Designing an antibody against a Pseudomonadota DNA-binding protein

The target, a DNA-binding protein from Pseudomonadota: MHQQSTITPSSFPPLDQETRPTVSTAAAAYYLDRKMQTLHIWACKENGPVRPVRVHGRLAWPVAEIRRVLGVEG

The starting antibody Fv, with each chain numbered sequentially: VH: EVQLVESGGGLVQPGGSLRLSCAASGFTIRNDNMHWVRQAPGKGLEWVARIIPILDLIRYADSVKGRFTISADTSKNTAYLQMNSLRAEDTAVYYCSRLKTTTTKIFEVWGQGTLVTVSS VL: DIQMTQSPSSLSASVGDRVTITCRASQDIRSGVAWYQQKPGKAPKLLIYSTSTLQSGVPSRFSGSRSGTDFTLTISSLQPEDFATYYCQQRVTLLRTFGQGTKVEIK

Backbone model:
């Protein structure tokens, strides 16, 4: 039984099962419980709690940083 | 000095309400993981709720969902737990705790707790 | 959801003994376990996080390890100040789950 319900019907794995070192803005928004627009603003203004890197011009969000901000381990 | 001080505990009737405060000093709570954890007399620890103020990210234990509300006022550097529809099983010492993770270290601090007694 | 089953519920040991406390997770949680010490009337104190990393200021006689979903807290040489109740906690999800606790009594 979930203590909290999943908000988005999504194909993204739970964060504790995420094995990729970086994820798309859509996945990062899902993990951080934020709209993608918020993450785009963070990327543009460089003022968010998680900073993306650019890989071939696309945004990639480090999973280790997402886990650190959320205070989860693993 | 980094400190958390809980307040607002006391005796309350079943069905009543109480608001707990967790005042932080020596750091600002905006970017931190703030938690409430309770311990019924003679029992183990039970996590209750968490908030990350910068994300407005909030989660609750199933046992309190719908009755308790966690919040933070960053201008007062204080986290709160609003407890409604209180039951006898909510009787416990309520602790707040702070977790901050950097790339190299974890900082964790706990308050000394505030007692909530729910009894007729 | 993730349950943490802790054993034993209590134990008695002498100063100098090696003490082992075990916590079993209901699913794979990788290394996401913390260990807490709590003395009567006091708030819990973090000893170990991420399975084996000692928190600053914690004596080196405390250590943690993992085998699959089994996690172990070890006190290599029990001291009188180690009388306390110990809790494991999973930290891999946005929720938190404590084990039931192990009371360590010193003879």

All structures here are computed, and the effect of each edit is inferred from those predictions rather than measured.

1. What follows from H:T102K in CDR-H3 and L:G32V in CDR-L1 (H: and L: mark the antibody's heavy and light chains; unprefixed residues are the target's)? The result is a large predicted loss, and the starting design remains the current lead. H:T102 grazes R68, while the lysine finds no stable partner. L:G32 lies lightly against E73 and G74, whereas valine rests on D16. The binder shifts, losing hydrogen bonds from H:R50 to the L70 backbone and from L:R30 to the G74 backbone. A branched side chain may not fit where glycine sits, though either edit could be responsible.

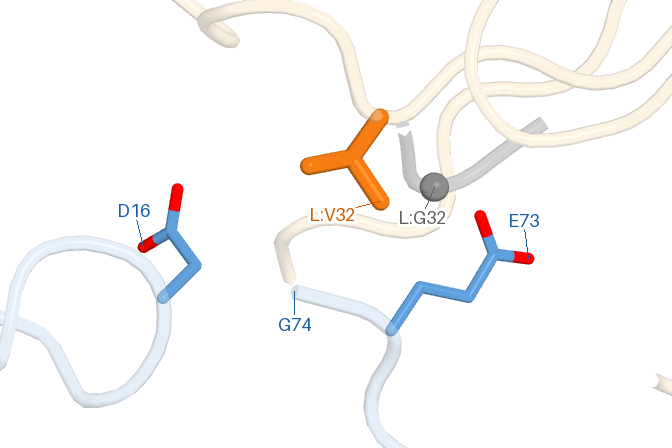
L:G32V beside D16, E73 and G74, with the old side chain in gray, the new one in orange and target residues in blue. Only one of the repeated predictions is pictured each time, with dashes for its possible hydrogen bonds; a bond that most other predictions lack is treated as absent in the text.

2. How does the design fare with H:L55R and H:R59P, both in CDR-H2? Predicted affinity is much lower, so neither is kept. H:L55 lies against W42 and hydrogen-bonds to R34 through its backbone. Arginine instead reaches the Y31 backbone, D33 and L70, and H:I54 takes over the leucine's partners. Proline gives up the H:R59 salt bridge with D33, and the H:N33 hydrogen bond to the V69 backbone also goes. The loop seems to settle differently, perhaps because a charged side chain suits the leucine's hydrophobic site poorly.

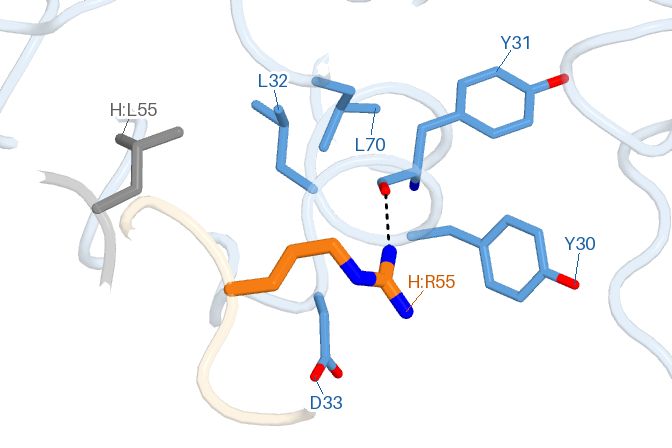
H:L55R near Y31, L32, D33 and L70, with the old binder overlaid on the new pose.

3. What do H:R50Y, H:I54V and H:L57M do together in CDR-H2? They are expected to reduce affinity and are dropped. Valine preserves the isoleucine's contact with P49, and methionine sits more fully against L32, D33 and L70 than leucine does. Tyrosine, however, loses the arginine's hydrogen bond to the L70 backbone and engages nothing in its place. That bond is the likeliest cost, and the added packing apparently does not repay it.

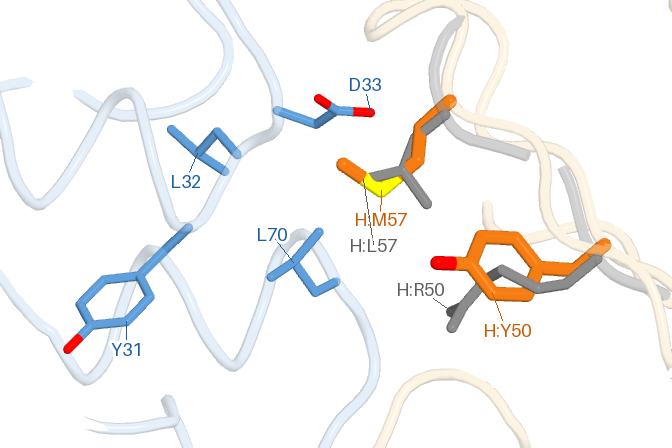
H:L57M and H:R50Y with Y31, L32, D33 and L70.

4. What is the effect of H:R30Y in CDR-H1 with L:I29V in CDR-L1? Predicted affinity is essentially unchanged, and the current lead stays. Neither position holds a contact with the target before or after, which probably explains why even swapping a charge for an aromatic ring is tolerated. H:L55 picks up a contact with V69, without evident benefit.

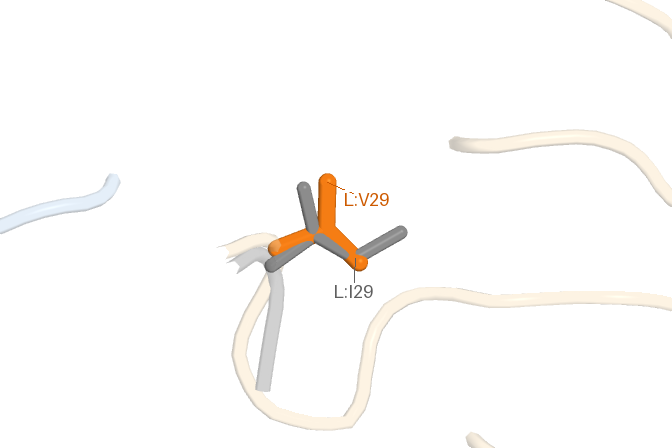
L:I29V, with no target residue near enough to be drawn.

5. Where do H:I52T in CDR-H2 and H:L99Y in CDR-H3 take the design? They give a predicted gain, and this variant becomes the current lead. Tyrosine keeps the leucine's contact with G71 and adds a hydrogen bond to E73, plausibly because it offers both a flat surface and a polar tip. Threonine trades the isoleucine's packing against L70 for a light touch on V69. H:L55 also meets V69, while H:T101 eases away from R68. The two edits share the credit.

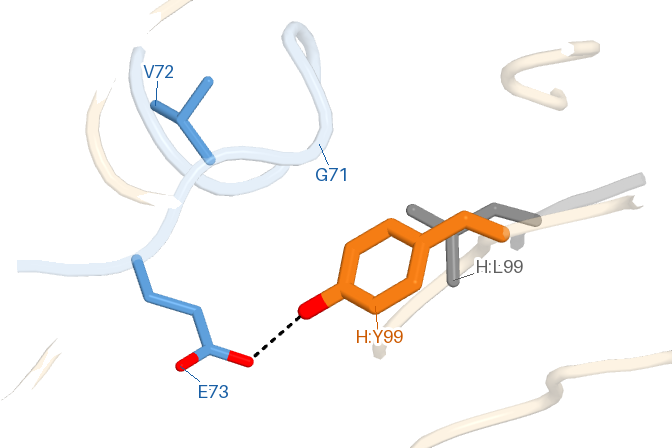
H:L99Y alongside G71, V72 and E73.

6. Do the CDR-H2 edits H:D56N and H:R59K alter the prediction? Expected affinity holds about level, and they are not carried forward. Position H:56 only brushes R34, as aspartate or as asparagine. Lysine keeps the positive charge of H:R59 but fails to maintain its salt bridge with D33. That bridge therefore seems to contribute little, as is common for ion pairs open to water.

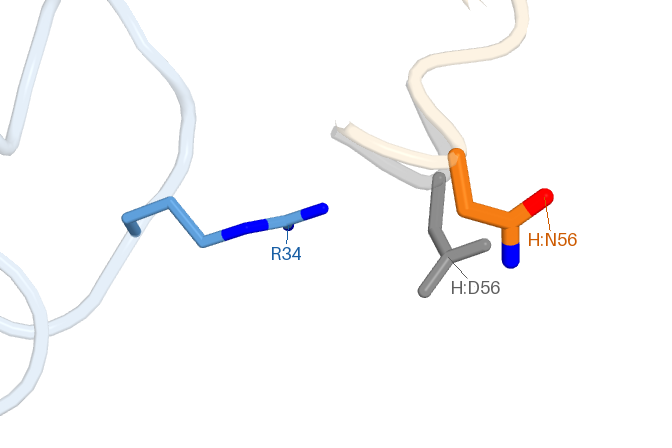
H:D56N next to R34.

7. What happens with H:L55Y in CDR-H2, H:I106V in CDR-H3 and the framework edit L:Y49S? The set is predicted to destabilize the complex severely and is discarded. H:L55 nestles among L32, W42 and V69, with its backbone bonded to R34. Tyrosine leaves that site for G48 and P49, while H:I54 loses P49 and H:N33 loses its bond to V69. The other edited positions just skim E73 in either form, so a poor fit of the large ring is the most visible explanation.

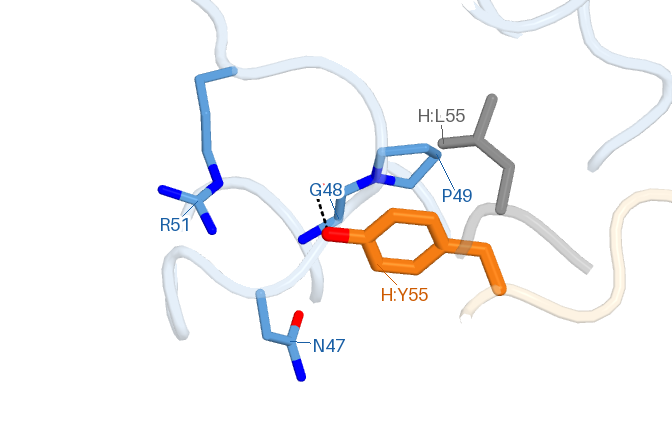
H:L55Y near N47, G48, P49 and R51, with the old binder overlaid on the new pose.

8. How do L:R30K and L:V33K in CDR-L1 combine with L:V92Y in CDR-L3? Predicted affinity is lower, leaving the current lead in place. L:R30 hydrogen-bonds to the G74 backbone despite lying near the like-charged R67; lysine merely rests against G74. L:V33 grazes E73, but its replacement has no lasting target contact and may put a charge where the domain prefers a hydrophobic residue. L:Y92 spans D16 and G74, where valine meets D16 alone, and neighbouring L:T93 loses D16. A new salt bridge from H:D56 to R34 does not appear to compensate.

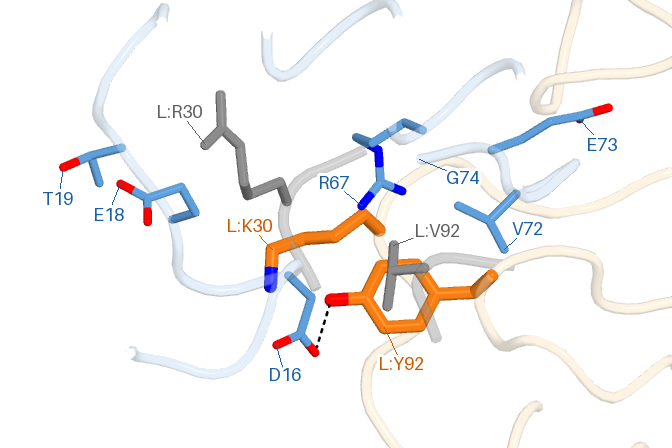
L:V92Y and L:R30K among D16, R67, E73 and G74.

9. What comes of H:T52L in CDR-H2 together with L:L94F in CDR-L3? A large loss is predicted, and both are set aside. Each new side chain touches more of the target: H:L52 presses against V69 and L70, where threonine only skims V69, and L:F94 adds V72 to the leucine's contact with L70. Meanwhile H:L55 loses V69 and H:R59 loses D33. Enlarging both residues beside L70 may crowd their neighbours out of position.

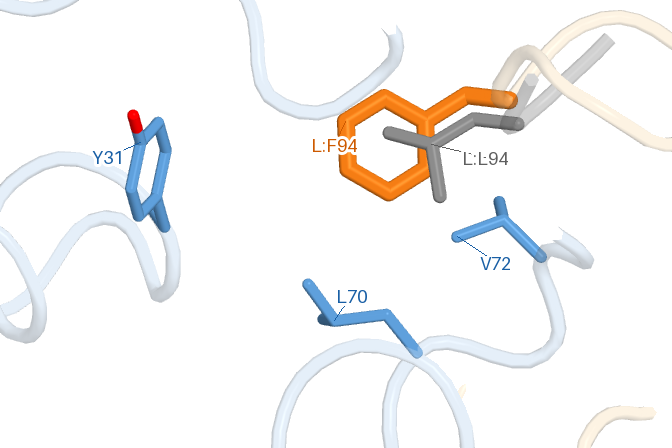
L:L94F with Y31, L70 and V72.

10. How does the complex respond to histidines, through H:R59H in CDR-H2 and L:S50H in CDR-L2? There is no appreciable predicted change, so the current lead is retained. The D33 salt bridge disappears again, supporting the idea that it is dispensable. L:S50 hydrogen-bonds to E73 through side chain and backbone, whereas histidine simply lies against it. New contacts from H:L57 to D33 and from L:L94 to V72 may offset the missing polar ones.

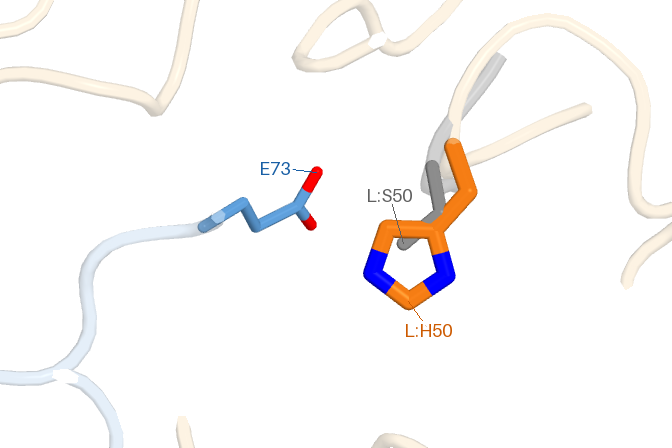
L:S50H beside E73.

11. What if H:Y99N in CDR-H3 accompanies L:R30K and L:V92Y? This combination is expected to reduce affinity and is not kept. Asparagine is too short to reproduce the tyrosine's contacts, hardly reaching G71 and missing E73. The light chain repeats the pattern of variant 8: L:K30 lacks the hydrogen bond to G74, L:Y92 spreads over D16 and G74, and L:T93 lets go of D16. H:R59 also loses D33. The missing ring at H:99 and the added bulk at L:92 are both plausible causes.

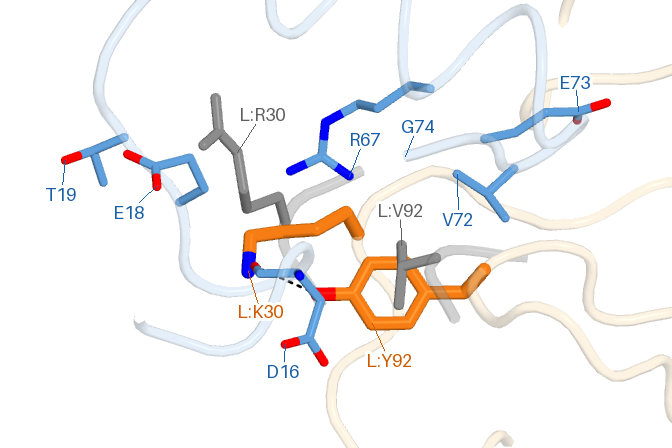
L:R30K and L:V92Y near D16, R67, E73 and G74.

12. What results from H:R50F in CDR-H2 and the framework edit L:Y49M? Predicted affinity falls sharply, and the current lead stands. Phenylalanine cannot donate the arginine's hydrogen bond to the L70 backbone and makes only glancing contact there. L:R30 loses its bond to G74 as well. Together with variant 3, this suggests that H:50 needs a long hydrogen-bond donor. Position L:49 only brushes E73 either way, but its tyrosine is also replaced in variant 7, so a supporting role remains possible.

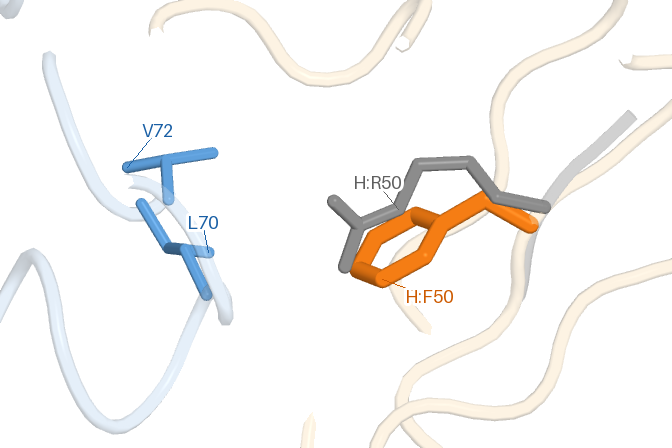
H:R50F with L70 and V72.

13. What do H:T101K in CDR-H3 and L:R30W in CDR-L1 bring? They are predicted to destabilize the complex, and neither is adopted. Tryptophan removes the like-charge pairing with R67, but also the hydrogen bond to G74, and finds no new partner. H:T101 lightly touches R68; lysine does so too, while grazing V72. Bringing a positive charge up to R68 may be unfavorable, though these small contact changes do not single out a cause.

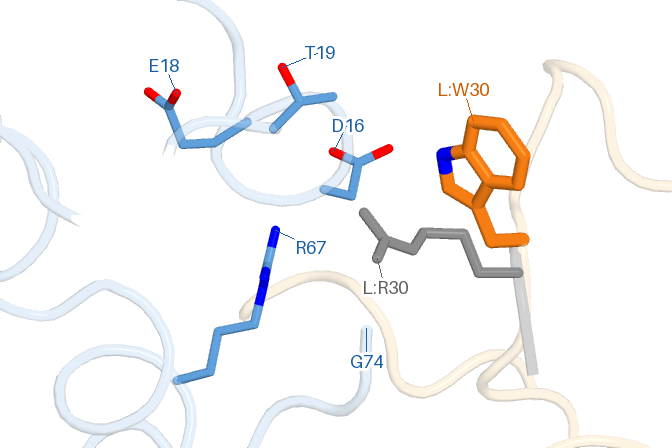
L:R30W in the vicinity of D16, R67 and G74.

14. How does a variant with H:I58P in CDR-H2, H:T103R in CDR-H3 and L:R30K in CDR-L1 compare? Predicted affinity is higher, and all three pass into the current lead. H:T103 has no target partner, whereas arginine reaches E65 for a salt bridge, albeit close to R68. L:K30 withdraws from both R67 and G74. Position H:58 stays off the target, but proline may stiffen its loop, and adjacent H:L57 now meets D33. L:L94 gains V72, while H:Y99 loses its hydrogen bond to E73, so that bond and the one to G74 both look expendable. L:R30K is evidently tolerable, which points to its companion edits in variants 8 and 11.

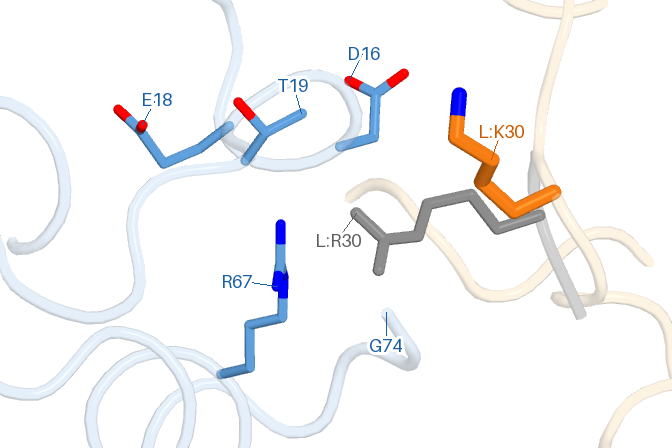
L:R30K with D16, R67 and G74 nearby.

15. What is the outcome of H:D32S in CDR-H1 and H:P53V in CDR-H2? The pair is expected to enhance affinity and joins the current lead. Neither position engages the target before or after, so the contacts do not explain the gain. The positions adjoin H:N33 and H:I54 respectively, and removing a charge or a proline's backbone restraint could help those residues settle, but this is conjecture.

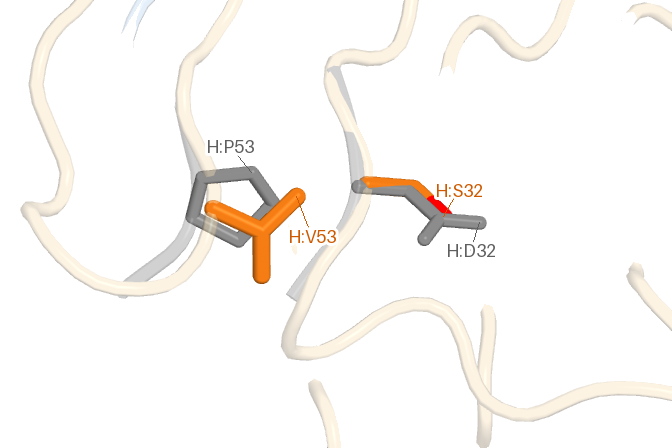
H:D32S and H:P53V, with no target residue close enough to appear.

16. What follows when H:T52S in CDR-H2 is paired with L:G32P in CDR-L1? The predicted loss is large, and the edits are dropped. H:T52 now rests against V69, and serine exchanges this for a hydrogen bond to the V69 backbone. Proline presses on E73, which glycine only brushes, and H:Y99 regains its bond to E73. Yet H:L55 slips from W42 and picks up L70, and L:T93 leaves D16. As in variant 1, filling the space at L:32 may disturb the fit, and the threonine's methyl group may also be missed.

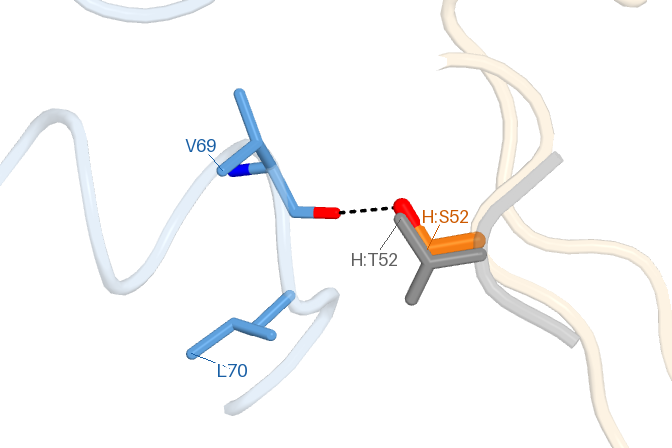
H:T52S beside V69 and L70.

17. How do the charged CDR-H2 edits H:L55E and H:L57K fare? Predicted affinity is far lower, so the current lead is unchanged. The variant cannot be placed reliably on the target, and no new contacts can be assigned. In the current lead, H:L55 lies against R34, W42 and V69, and H:L57 against D33. Although the new charges look complementary to R34 and D33, burying glutamate beside W42 and V69 would probably cost more than ion pairing returns.

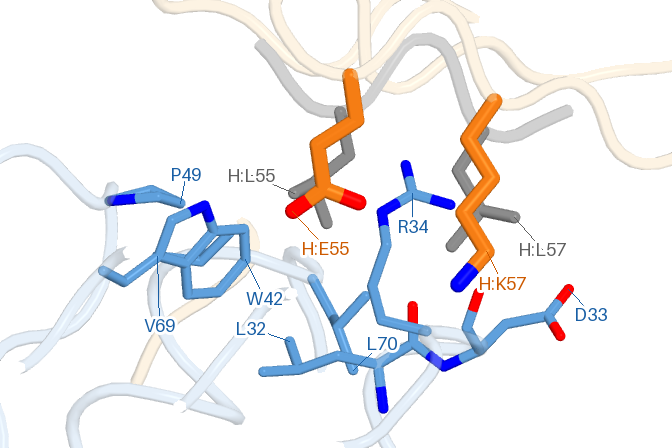
H:L55E and H:L57K overlaid on the earlier design's pose, near D33, R34, W42 and V69.

18. What happens with H:L55F in CDR-H2, L:S50T in CDR-L2 and L:L94V in CDR-L3? They are predicted to destabilize the complex greatly and are not retained. Phenylalanine keeps the leucine's contacts and extends to L32, P49 and L70, and threonine preserves the serine's hydrogen bond to E73. The shorter L:V94 loses L70 and scarcely reaches V72, while L:V92 loses D16 and H:R59 loses D33. The cost may come from a gap at L:94, from crowding at H:55, or from both.

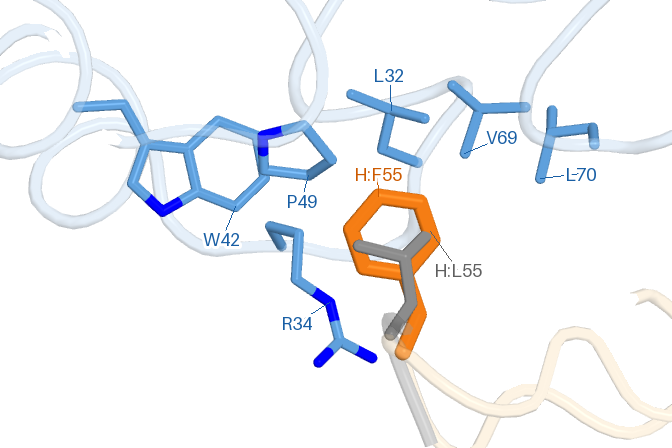
H:L55F among L32, R34, W42, P49, V69 and L70.

The best design overall is variant 15, which carries H:D32S, H:I52T, H:P53V, H:I58P, H:L99Y, H:T103R and L:R30K. Its interface is modelled with confidence, and its predicted affinity is far higher than that of the starting design.

Its sequence: VH: EVQLVESGGGLVQPGGSLRLSCAASGFTIRNSNMHWVRQAPGKGLEWVARITVILDLPRYADSVKGRFTISADTSKNTAYLQMNSLRAEDTAVYYCSRYKTTRTKIFEVWGQGTLVTVSS VL: DIQMTQSPSSLSASVGDRVTITCRASQDIKSGVAWYQQKPGKAPKLLIYSTSTLQSGVPSRFSGSRSGTDFTLTISSLQPEDFATYYCQQRVTLLRTFGQGTKVEIK

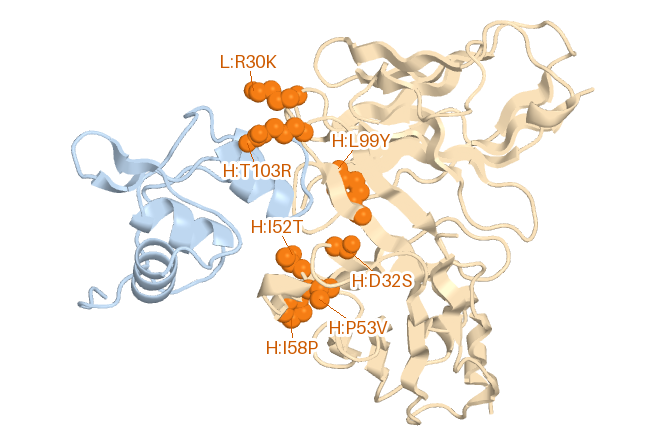
The whole final complex, with the target in pale blue, the binder in pale orange and side chains that differ from the start as orange spheres.

The predictions favor a binder that grips the target from V69 to E73, where a helix gives way to a loop. Side chains able to hydrogen-bond to the backbone suit this stretch: H:N33 meets V69, H:R50 meets L70 and L:R96 meets G71. L:R91 holds E73 through a salt bridge and a backbone hydrogen bond, helped by the hydroxyl of L:S50. H:N33, L:R91 and L:R96 are never edited, so their importance is inferred from contacts alone.

Around these, the predictions favor hydrophobic side chains of matched size: leucine at H:55 against R34, W42 and V69, leucine at L:94 against L70 and V72, a branched aliphatic residue at H:54 against P49, and valine at L:92 by D16. Threonine at H:52 and tyrosine at H:99 over G71 are favored as a pair. Peripheral salt bridges are less compelling: the one from H:R59 to D33 can be lost at little predicted cost, and the one from H:R103 to E65 is not among the final model's main contacts.

The predictions disfavor charged or aromatic residues at H:55, aromatic rings at H:50 and L:92, resizing H:52 or L:94, and filling the space left by L:G32. Each of these is tested only alongside other edits, so they are trends rather than isolated effects. Extra contacts are a poor bargain in these models when they displace the ones that seat the binder.